The most distinctive residue of this site is a phenylalanine on a strand of the target, presented to the binder with an aspartate two residues before it and a glutamate immediately after. It belongs to the PRC barrel domain of the ribosome maturation factor RimM from Campylobacter hominis, a protein that assists assembly of the small ribosomal subunit. The binder was an 80-residue helical minibinder. Every structure and every effect on binding described here was computed from models, and none has been tested by experiment.

Target sequence: KDEFFYFEILGLEVFENEEKLGKVADIFEAGNFVFEIATDEKLIKKGFPKIFYLPYTDHFIDKISIEEGKIFSRFGFEILQNS

Starting binder sequence: MEESLKELAKEFAEQLKELLRRAGKLNTSEFYIADYIYEMLSDFVSSSSNPESDERNRRFFSHLFKLAEKLLKKVKERNQ

Co-folded model of the target and the binder:
Amino acid sequence: KDEFFYFEILGLEVFENEEKLGKVADIFEAGNFVFEIATDEKLIKKGFPKIFYLPYTDHFIDKISIEEGKIFSRFGFEILQNS
Amino acid sequence: MEESLKELAKEFAEQLKELLRRAGKLNTSEFYIADYIYEMLSDFVSSSSNPESDERNRRFFSHLFKLAEKLLKKVKERNQ
């Protein structure tokens, strides 16, 4: 797993299956490192929560691309749908 | 009202562990979410973190507790 500076991760856009889920608003440690995601406005208008949390584990994080400004996630929609 | 964040996490983790044991009661998405919550709560309970000094931890676990309550209620109602 690659190492990243905090400032490199803030504001990255989170994508899952070509859909934008939101942007990284904060990173903190709660057993695991956790990304706090500000949910995309399009999803908020559909009734999804304004914020959700994405653990920094191989299970939920497919790839982080600083060059593209993106994080590619897995199962983030499941977190949102069950929120 | 002296129950710590870790005590609450432990209580929810036990309920989710039981729900996961009965996996046939859950659809795939529900099983995945239950497993996610269980793993996060379990890791927290076993950590040396100081949750009461970090508002972000309180918000995160409050979110997980609400998610767990919603899931447990949903499954309970479906099985009645």

The phenylalanine is the target's F28, and its acidic neighbors are D26 and E29. In the starting model, two binder helices covered the site. On helix 3, the binder's R56 formed a salt bridge with the target's D26, and F60 packed against the target's F28, A30, V34 and Y53. On helix 2, the binder's Y32, I33 and Y36 lay over a second greasy patch that included the target's H59, F60, F75 and I79. Near the end of helix 3, the binder's L67 and K70 reached the target's S83. In each step, one or more replacements were made in the best design so far, and they were kept only if the new design was predicted to be better.

The first step combined Y32I/I33K on helix 2 with R56W on helix 3. Together they were predicted to be severely harmful, and the starting design was retained. Y32 had packed on the target's H59, F60 and F75, I33 on E78, I79 and N82, and R56 had paired with D26. The model gave no trustworthy placement for the new side chains. Loss of the positive charge facing D26 may have contributed, but the three effects could not be separated.

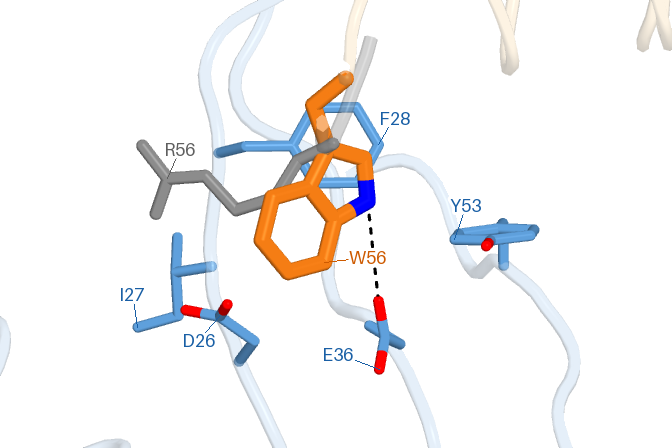
Close-up of R56W, with the old side chain in gray, the new one in orange and the target's D26, I27, F28, E36 and Y53 in blue. Here and below, any dashes link polar atoms that lie close in one sampled model; the text goes by what most predictions agree on, which may be fewer bonds.

The next step made a single replacement at the same helix 3 position, R56Y. It was predicted to weaken binding greatly and was not kept. The arginine had bridged to the target's D26, hydrogen-bonded to the backbone of I27 and packed on F28. Tyrosine could in principle have stacked on F28, but it carries no positive charge to offer D26, which probably mattered here. Its own contacts could not be modelled with confidence.

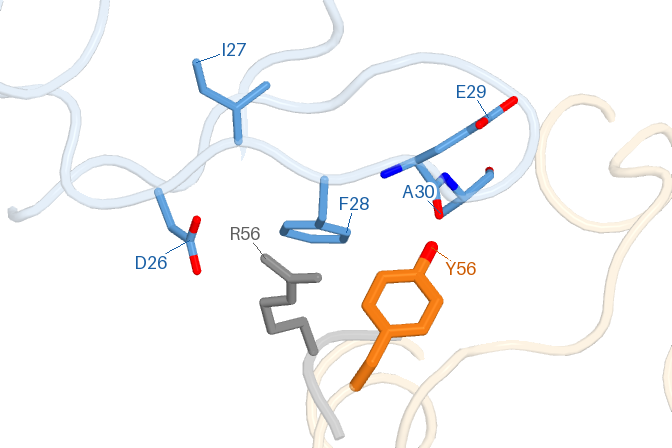
Close-up of R56Y, laid onto the earlier design's pose, near the target's D26, I27, F28, E29 and A30.

A23P followed, in the loop that leads into helix 2. This replacement was predicted to be very helpful, and the design carrying it became the best so far. Neither alanine nor proline touched the target steadily. Elsewhere, the binder's T28 and S29 gained packing on the target's F75 and I33 gained packing on F60, while S29 lost its hydrogen bond to N82. Proline restricts the backbone, so it may have steadied the loop, but the contacts alone do not establish why the gain was so large.

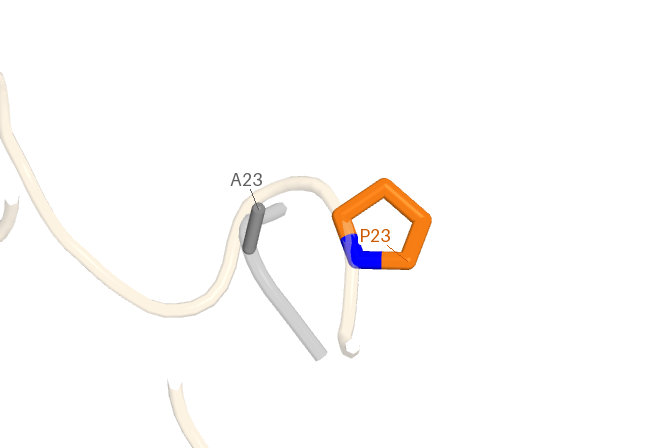
Close-up of A23P, with the old binder laid onto the new pose and no target residue close enough to be drawn.

With P23 in place, E30G on helix 2 was combined with N57W/F60D on helix 3. The trio underperformed the best design so far by a wide margin in silico and was dropped. E30 had sat near the like-charged E78 of the target, N57 had only grazed F28, and F60 had filled the pocket formed by F28, A30, V34 and Y53. An acidic side chain is poorly suited to such greasy surroundings, so F60D is a plausible contributor, though no reliable pose was available to confirm it.

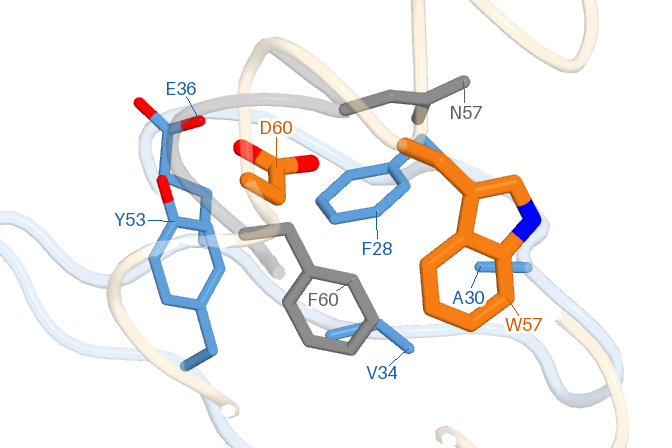
Close-up of F60D and N57W, laid onto the earlier design's pose, near the target's F28, A30, V34, E36 and Y53.

N57Y was then tried alone on helix 3. It was predicted to be harmless, neither better nor worse, and was not carried forward. Asparagine had made only marginal contact with the target's F28, whereas tyrosine packed on F28 and A30 and hydrogen-bonded to the backbone of E29. The contacts do not show why this richer set brought no predicted gain.

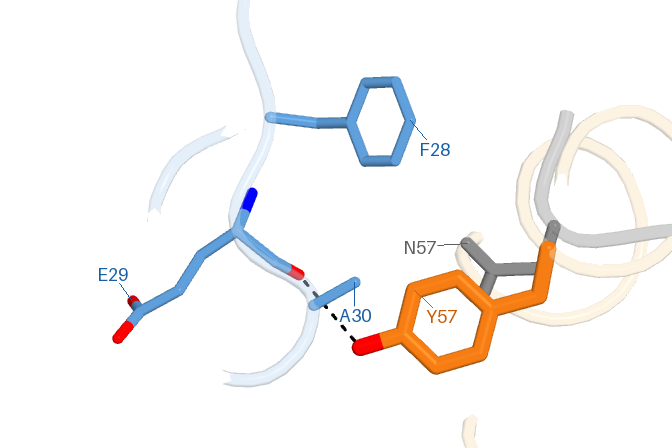
Close-up of N57Y near the target's F28, E29 and A30.

Toward the end of helix 2, D43E left predicted binding essentially unchanged, and D43 was retained. The aspartate had come just within reach of the target's G31, and the longer glutamate packed on it more fully. Both side chains are acidic, which fits the neutral result.

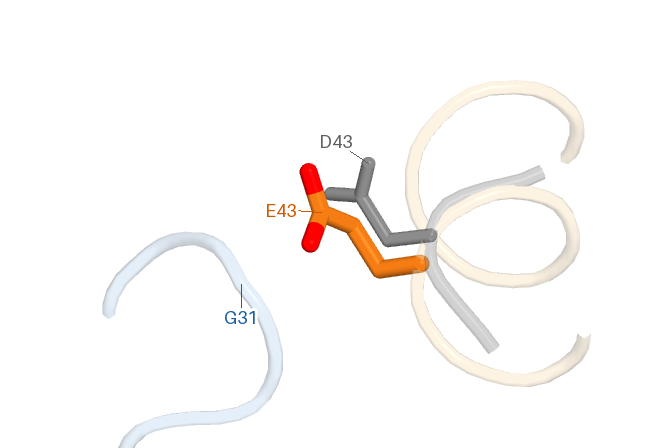
Close-up of D43E near the target's G31.

R59M, on helix 3, was likewise predicted to be harmless and was not adopted. The arginine's salt bridge with the target's E36 disappeared, and methionine made only slight contact with I51 and Y53. Since performance held, that salt bridge probably contributed little to the predicted affinity.

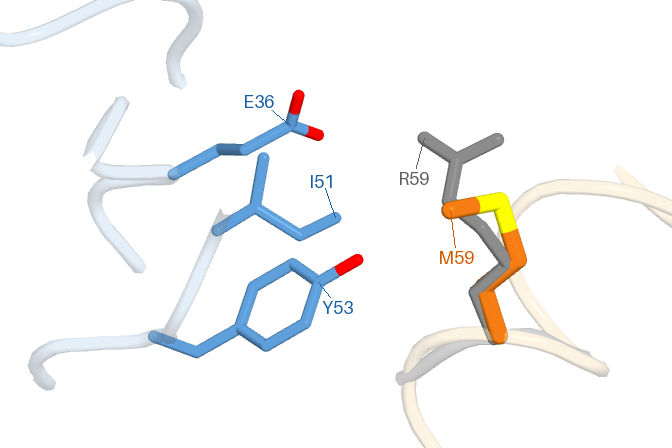
Close-up of R59M near the target's E36, I51 and Y53.

One step joined M40L on helix 2 to F60L/K70Y on helix 3. The combination was predicted to be strongly harmful and was rejected. L60 kept packing on the target's Y53 but lost F28, A30 and V34, and the smaller, nonaromatic side chain probably filled that pocket less well. L40 exchanged N32 for V34 while holding A30, and Y70 kept N82 but lost the hydrogen bond to the backbone of S83. The blame cannot be divided among them.

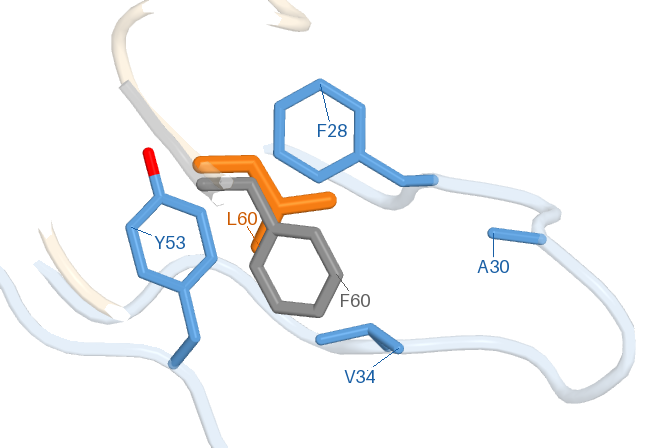
Close-up of F60L near the target's F28, A30, V34 and Y53.

K66H, near the end of helix 3, was predicted to weaken binding clearly, so K66 stayed. Lysine and histidine both packed on the target's S83, and no other contact changed. The contacts therefore do not explain the loss.

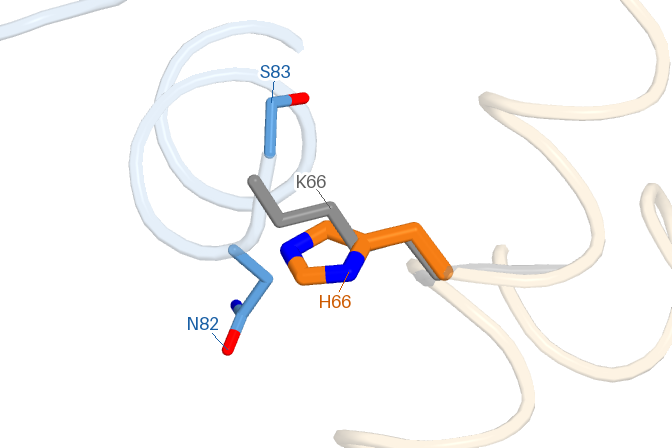
Close-up of K66H near the target's N82 and S83.

T28D at the start of helix 2 was combined with R59F/K66Y on helix 3. Predicted binding fell sharply, and all three were discarded. T28 had packed on the target's F75, R59 had bridged to E36 and K66 had packed on S83. None of the new side chains could be placed reliably. A charged aspartate in place of threonine beside F75 is one possible cause, but the step did not isolate it.

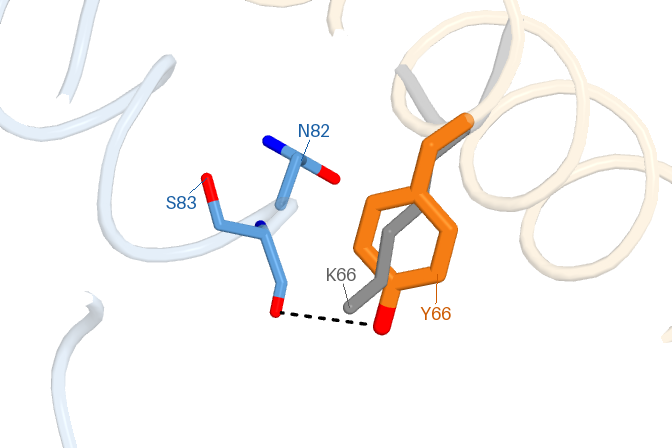
Close-up of K66Y near the target's N82 and S83.

The trio E30R/I33V/F60V came next, with two replacements on helix 2 and one on helix 3. It underperformed badly in silico, and the best design so far was unchanged. R30 formed a salt bridge with the target's E78 where a like charge had been, and V33 kept every contact of I33. V60, however, no longer reached A30 and V34. The smaller side chain at position 60 may have cost more than the new salt bridge returned, although the replacements were not tested separately.

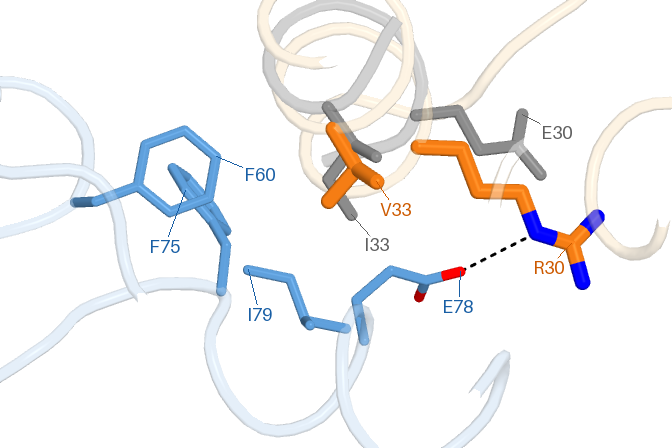
Close-up of I33V and E30R near the target's F60, F75, E78 and I79.

E30M was then placed with F60I/K70Y. This set, too, was predicted to be very harmful and was not kept. M30 made only slight contact with the target's E78. I60 held F28 and Y53 but lost A30 and V34, and Y70 lost its hydrogen bond to the backbone of S83 while still packing on N82. Poorer filling of the pocket at position 60 is again a reasonable inference, not an isolated effect.

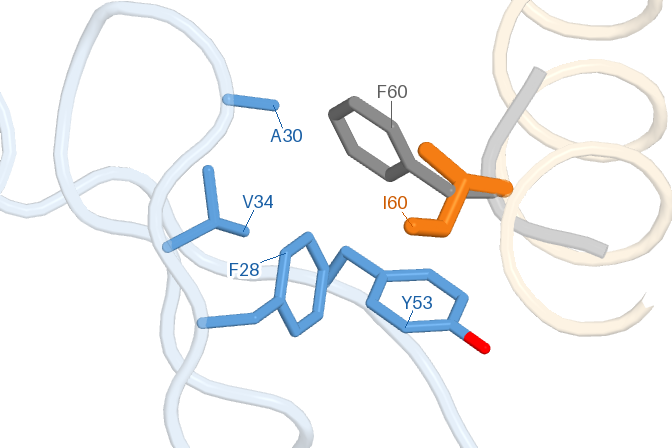
Close-up of F60I near the target's F28, A30, V34 and Y53.

R56H was tested alone on helix 3. It was predicted to be harmful, and the arginine remained. Histidine still hydrogen-bonded to the target's D26 and packed on D26 and F28, but the salt bridge was gone. Histidine is often uncharged near neutral pH, so a weaker attraction to the aspartate may account for the loss.

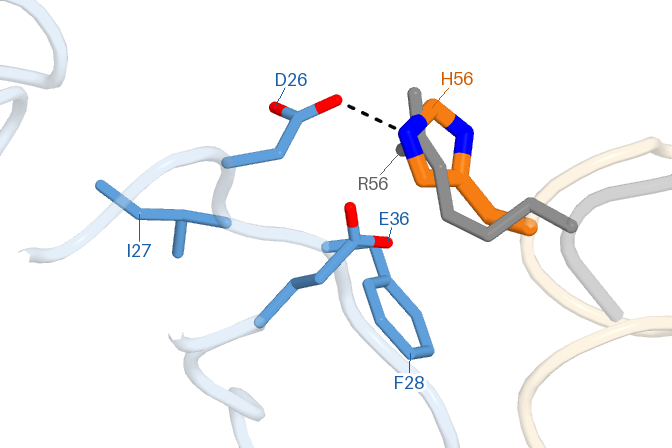
Close-up of R56H near the target's D26, I27, F28 and E36.

Y32R/Y36E on helix 2 were joined by L67I on helix 3. Together they were predicted to weaken binding drastically and were abandoned. R32 kept only F75 of the three target rings that Y32 had packed on. E36 gave up P55, held F60 and hydrogen-bonded to H59, while I67 kept N82 but lost I79. Exchanging two aromatic side chains for charged ones probably suited this greasy patch poorly, though L67I could also have contributed.

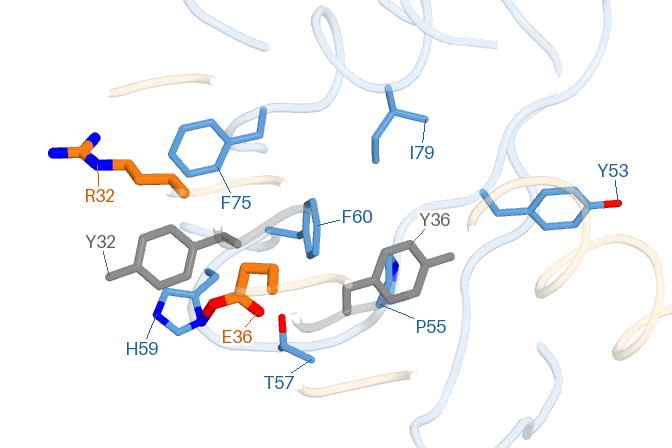
Close-up of Y36E and Y32R near the target's Y53, P55, T57, H59, F60, F75 and I79.

R56W was revisited, this time alone and with P23 present. It was predicted to be plainly harmful and was not adopted. Tryptophan packed on the target's F28 and A30, but the salt bridge with D26 was lost. Added aromatic contact apparently did not make up for the missing charge.

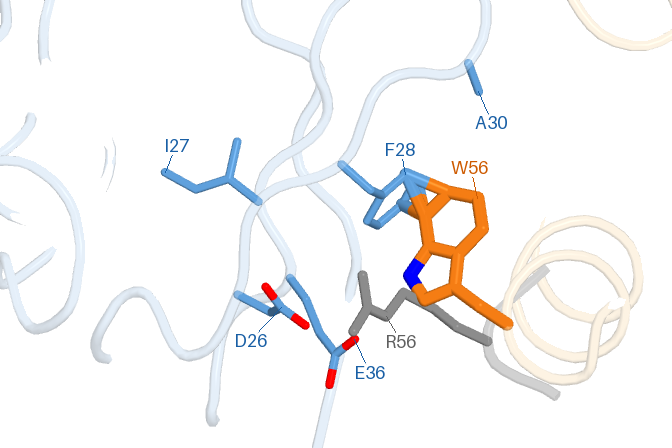
Close-up of R56W near the target's D26, I27, F28, A30 and E36.

Y32H/Y36V on helix 2 were combined with L67H on helix 3. The result was a large predicted loss, and none of the three was retained. The tyrosines had covered the target's H59, F60, F75 and P55, and L67 had packed on I79 and N82. The new arrangement could not be modelled confidently. Loss of the large tyrosine rings is a likely factor, but not a proven one.

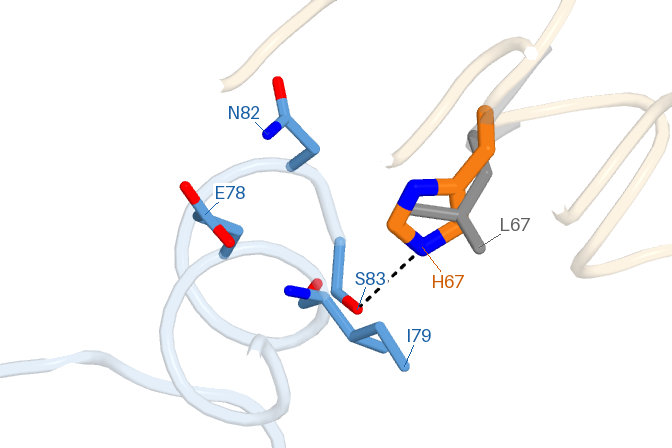
Close-up of L67H near the target's E78, I79, N82 and S83.

A further trio paired Y36R on helix 2 with L67Q/K70S on helix 3. It was predicted to be severely harmful and was set aside. Y36 had packed on the target's P55 and F60, L67 on I79 and N82, and K70 had packed on N82 and hydrogen-bonded to the backbone of S83. Polar side chains at positions 36 and 67 were probably a poor match for the greasy residues there, but no dependable pose showed which change mattered most.

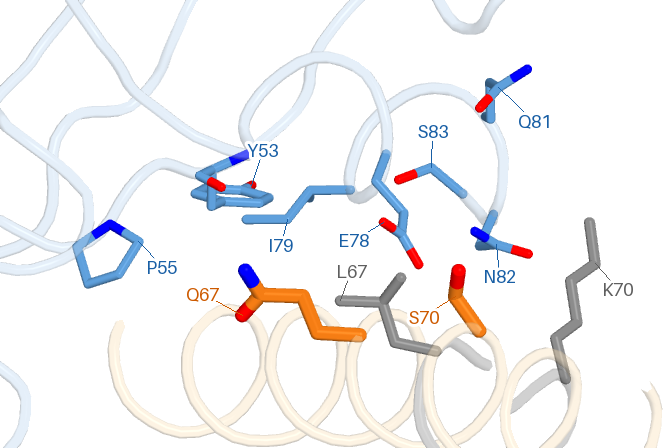
Close-up of L67Q and K70S, laid onto the earlier design's pose, near the target's Y53, P55, E78, I79, Q81, N82 and S83.

E30R on helix 2 was combined with K66E/K74R on helix 3. The design fell far behind the best so far in silico, and the replacements were dropped. E30 had faced the like-charged E78 of the target, K74 had formed a salt bridge with that same residue, and K66 had packed on S83. Without a reliable pose, the contacts cannot explain why a set that included a potentially favorable charge change at position 30 fared so poorly.

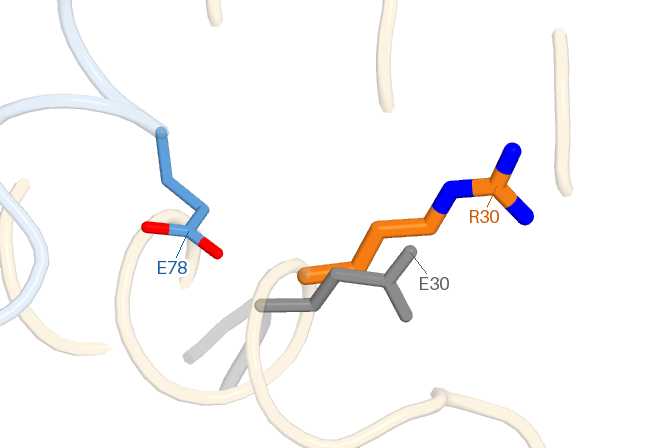
Close-up of E30R near the target's E78.

M40K on helix 2 was then combined with N57Y/K70N on helix 3. The trio was predicted to strengthen binding, and it became the best design so far. M40 had packed on the target's A30 and N32, whereas K40 hydrogen-bonded to N32 and to the backbone of A30. Y57 packed on F28, E29 and A30 and hydrogen-bonded to the backbone of E29. N70 exchanged a hydrogen bond to the backbone of S83 for one to the backbone of N82. N57Y had been neutral alone, so the gain may have come from the other two replacements or from the combination. The polar partners around K40 suit an amine better than a thioether, but its share was not isolated.

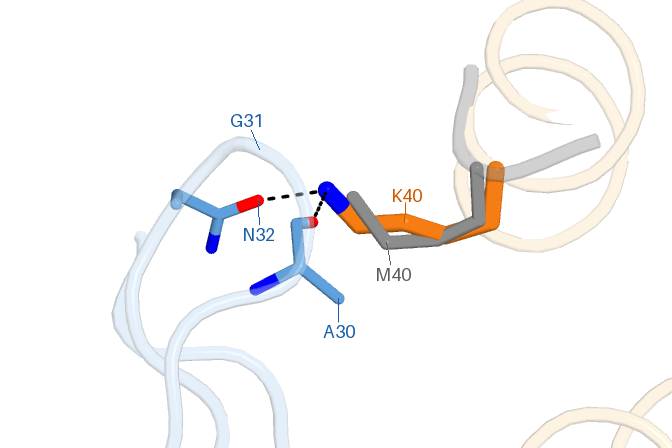
Close-up of M40K near the target's A30, G31 and N32.

This design was the best overall, and it was predicted to outperform the starting one by a wide margin. It carried A23P/M40K/N57Y/K70N.

Final binder sequence: MEESLKELAKEFAEQLKELLRRPGKLNTSEFYIADYIYEKLSDFVSSSSNPESDERYRRFFSHLFKLAENLLKKVKERNQ

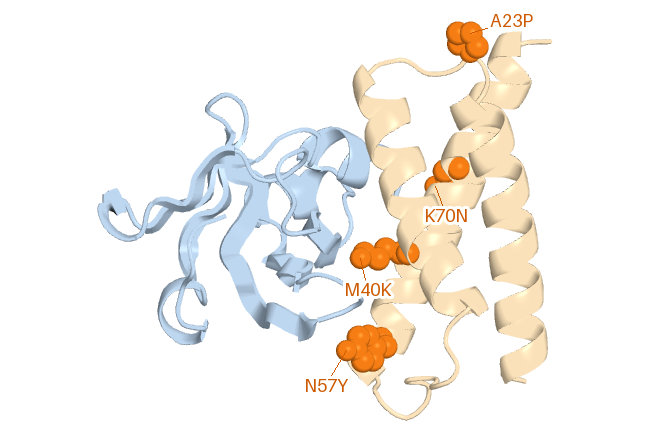
The whole final complex, with the target in pale blue, the binder in pale orange and the side chains that differ from the start as orange spheres.

Taken together, the predictions favored a binder that met the target's F28 with both charge and an aromatic ring. Position 56 gave the clearest lesson: tyrosine, tryptophan and histidine were each predicted to be worse than arginine when tried alone, so a positive charge facing the target's D26 was favored over extra ring contact. At position 60, a phenylalanine filled the pocket of F28, A30, V34 and Y53. Leucine, isoleucine, valine and aspartate all appeared there in losing designs, though always alongside other replacements.

On helix 2, the predictions were consistent with keeping tyrosines at positions 32 and 36 over the target's P55, H59, F60 and F75, and a greasy side chain at position 33 near I79. Leucine at position 67 served the same patch from helix 3. Support for these four was indirect, because their replacements were never tested singly. Lysine was favored over histidine at position 66, for reasons the contacts left open.

Other positions were more forgiving. Aspartate and glutamate were equivalent at position 43, as were arginine and methionine at 59, and asparagine and tyrosine at 57 when changed alone. Lysine at position 40 and asparagine at 70 belonged to an improved design, but their separate value remained unknown. Proline at position 23 was strongly favored without touching the target, a reminder that residues outside the interface can matter.

The predictions advised against removing the charge at position 56, and more tentatively against placing charged or undersized side chains in the greasy pockets. They also cautioned against counting contacts as gains: N57Y added several without any predicted benefit, and the new salt bridge from E30R did not rescue the design that contained it.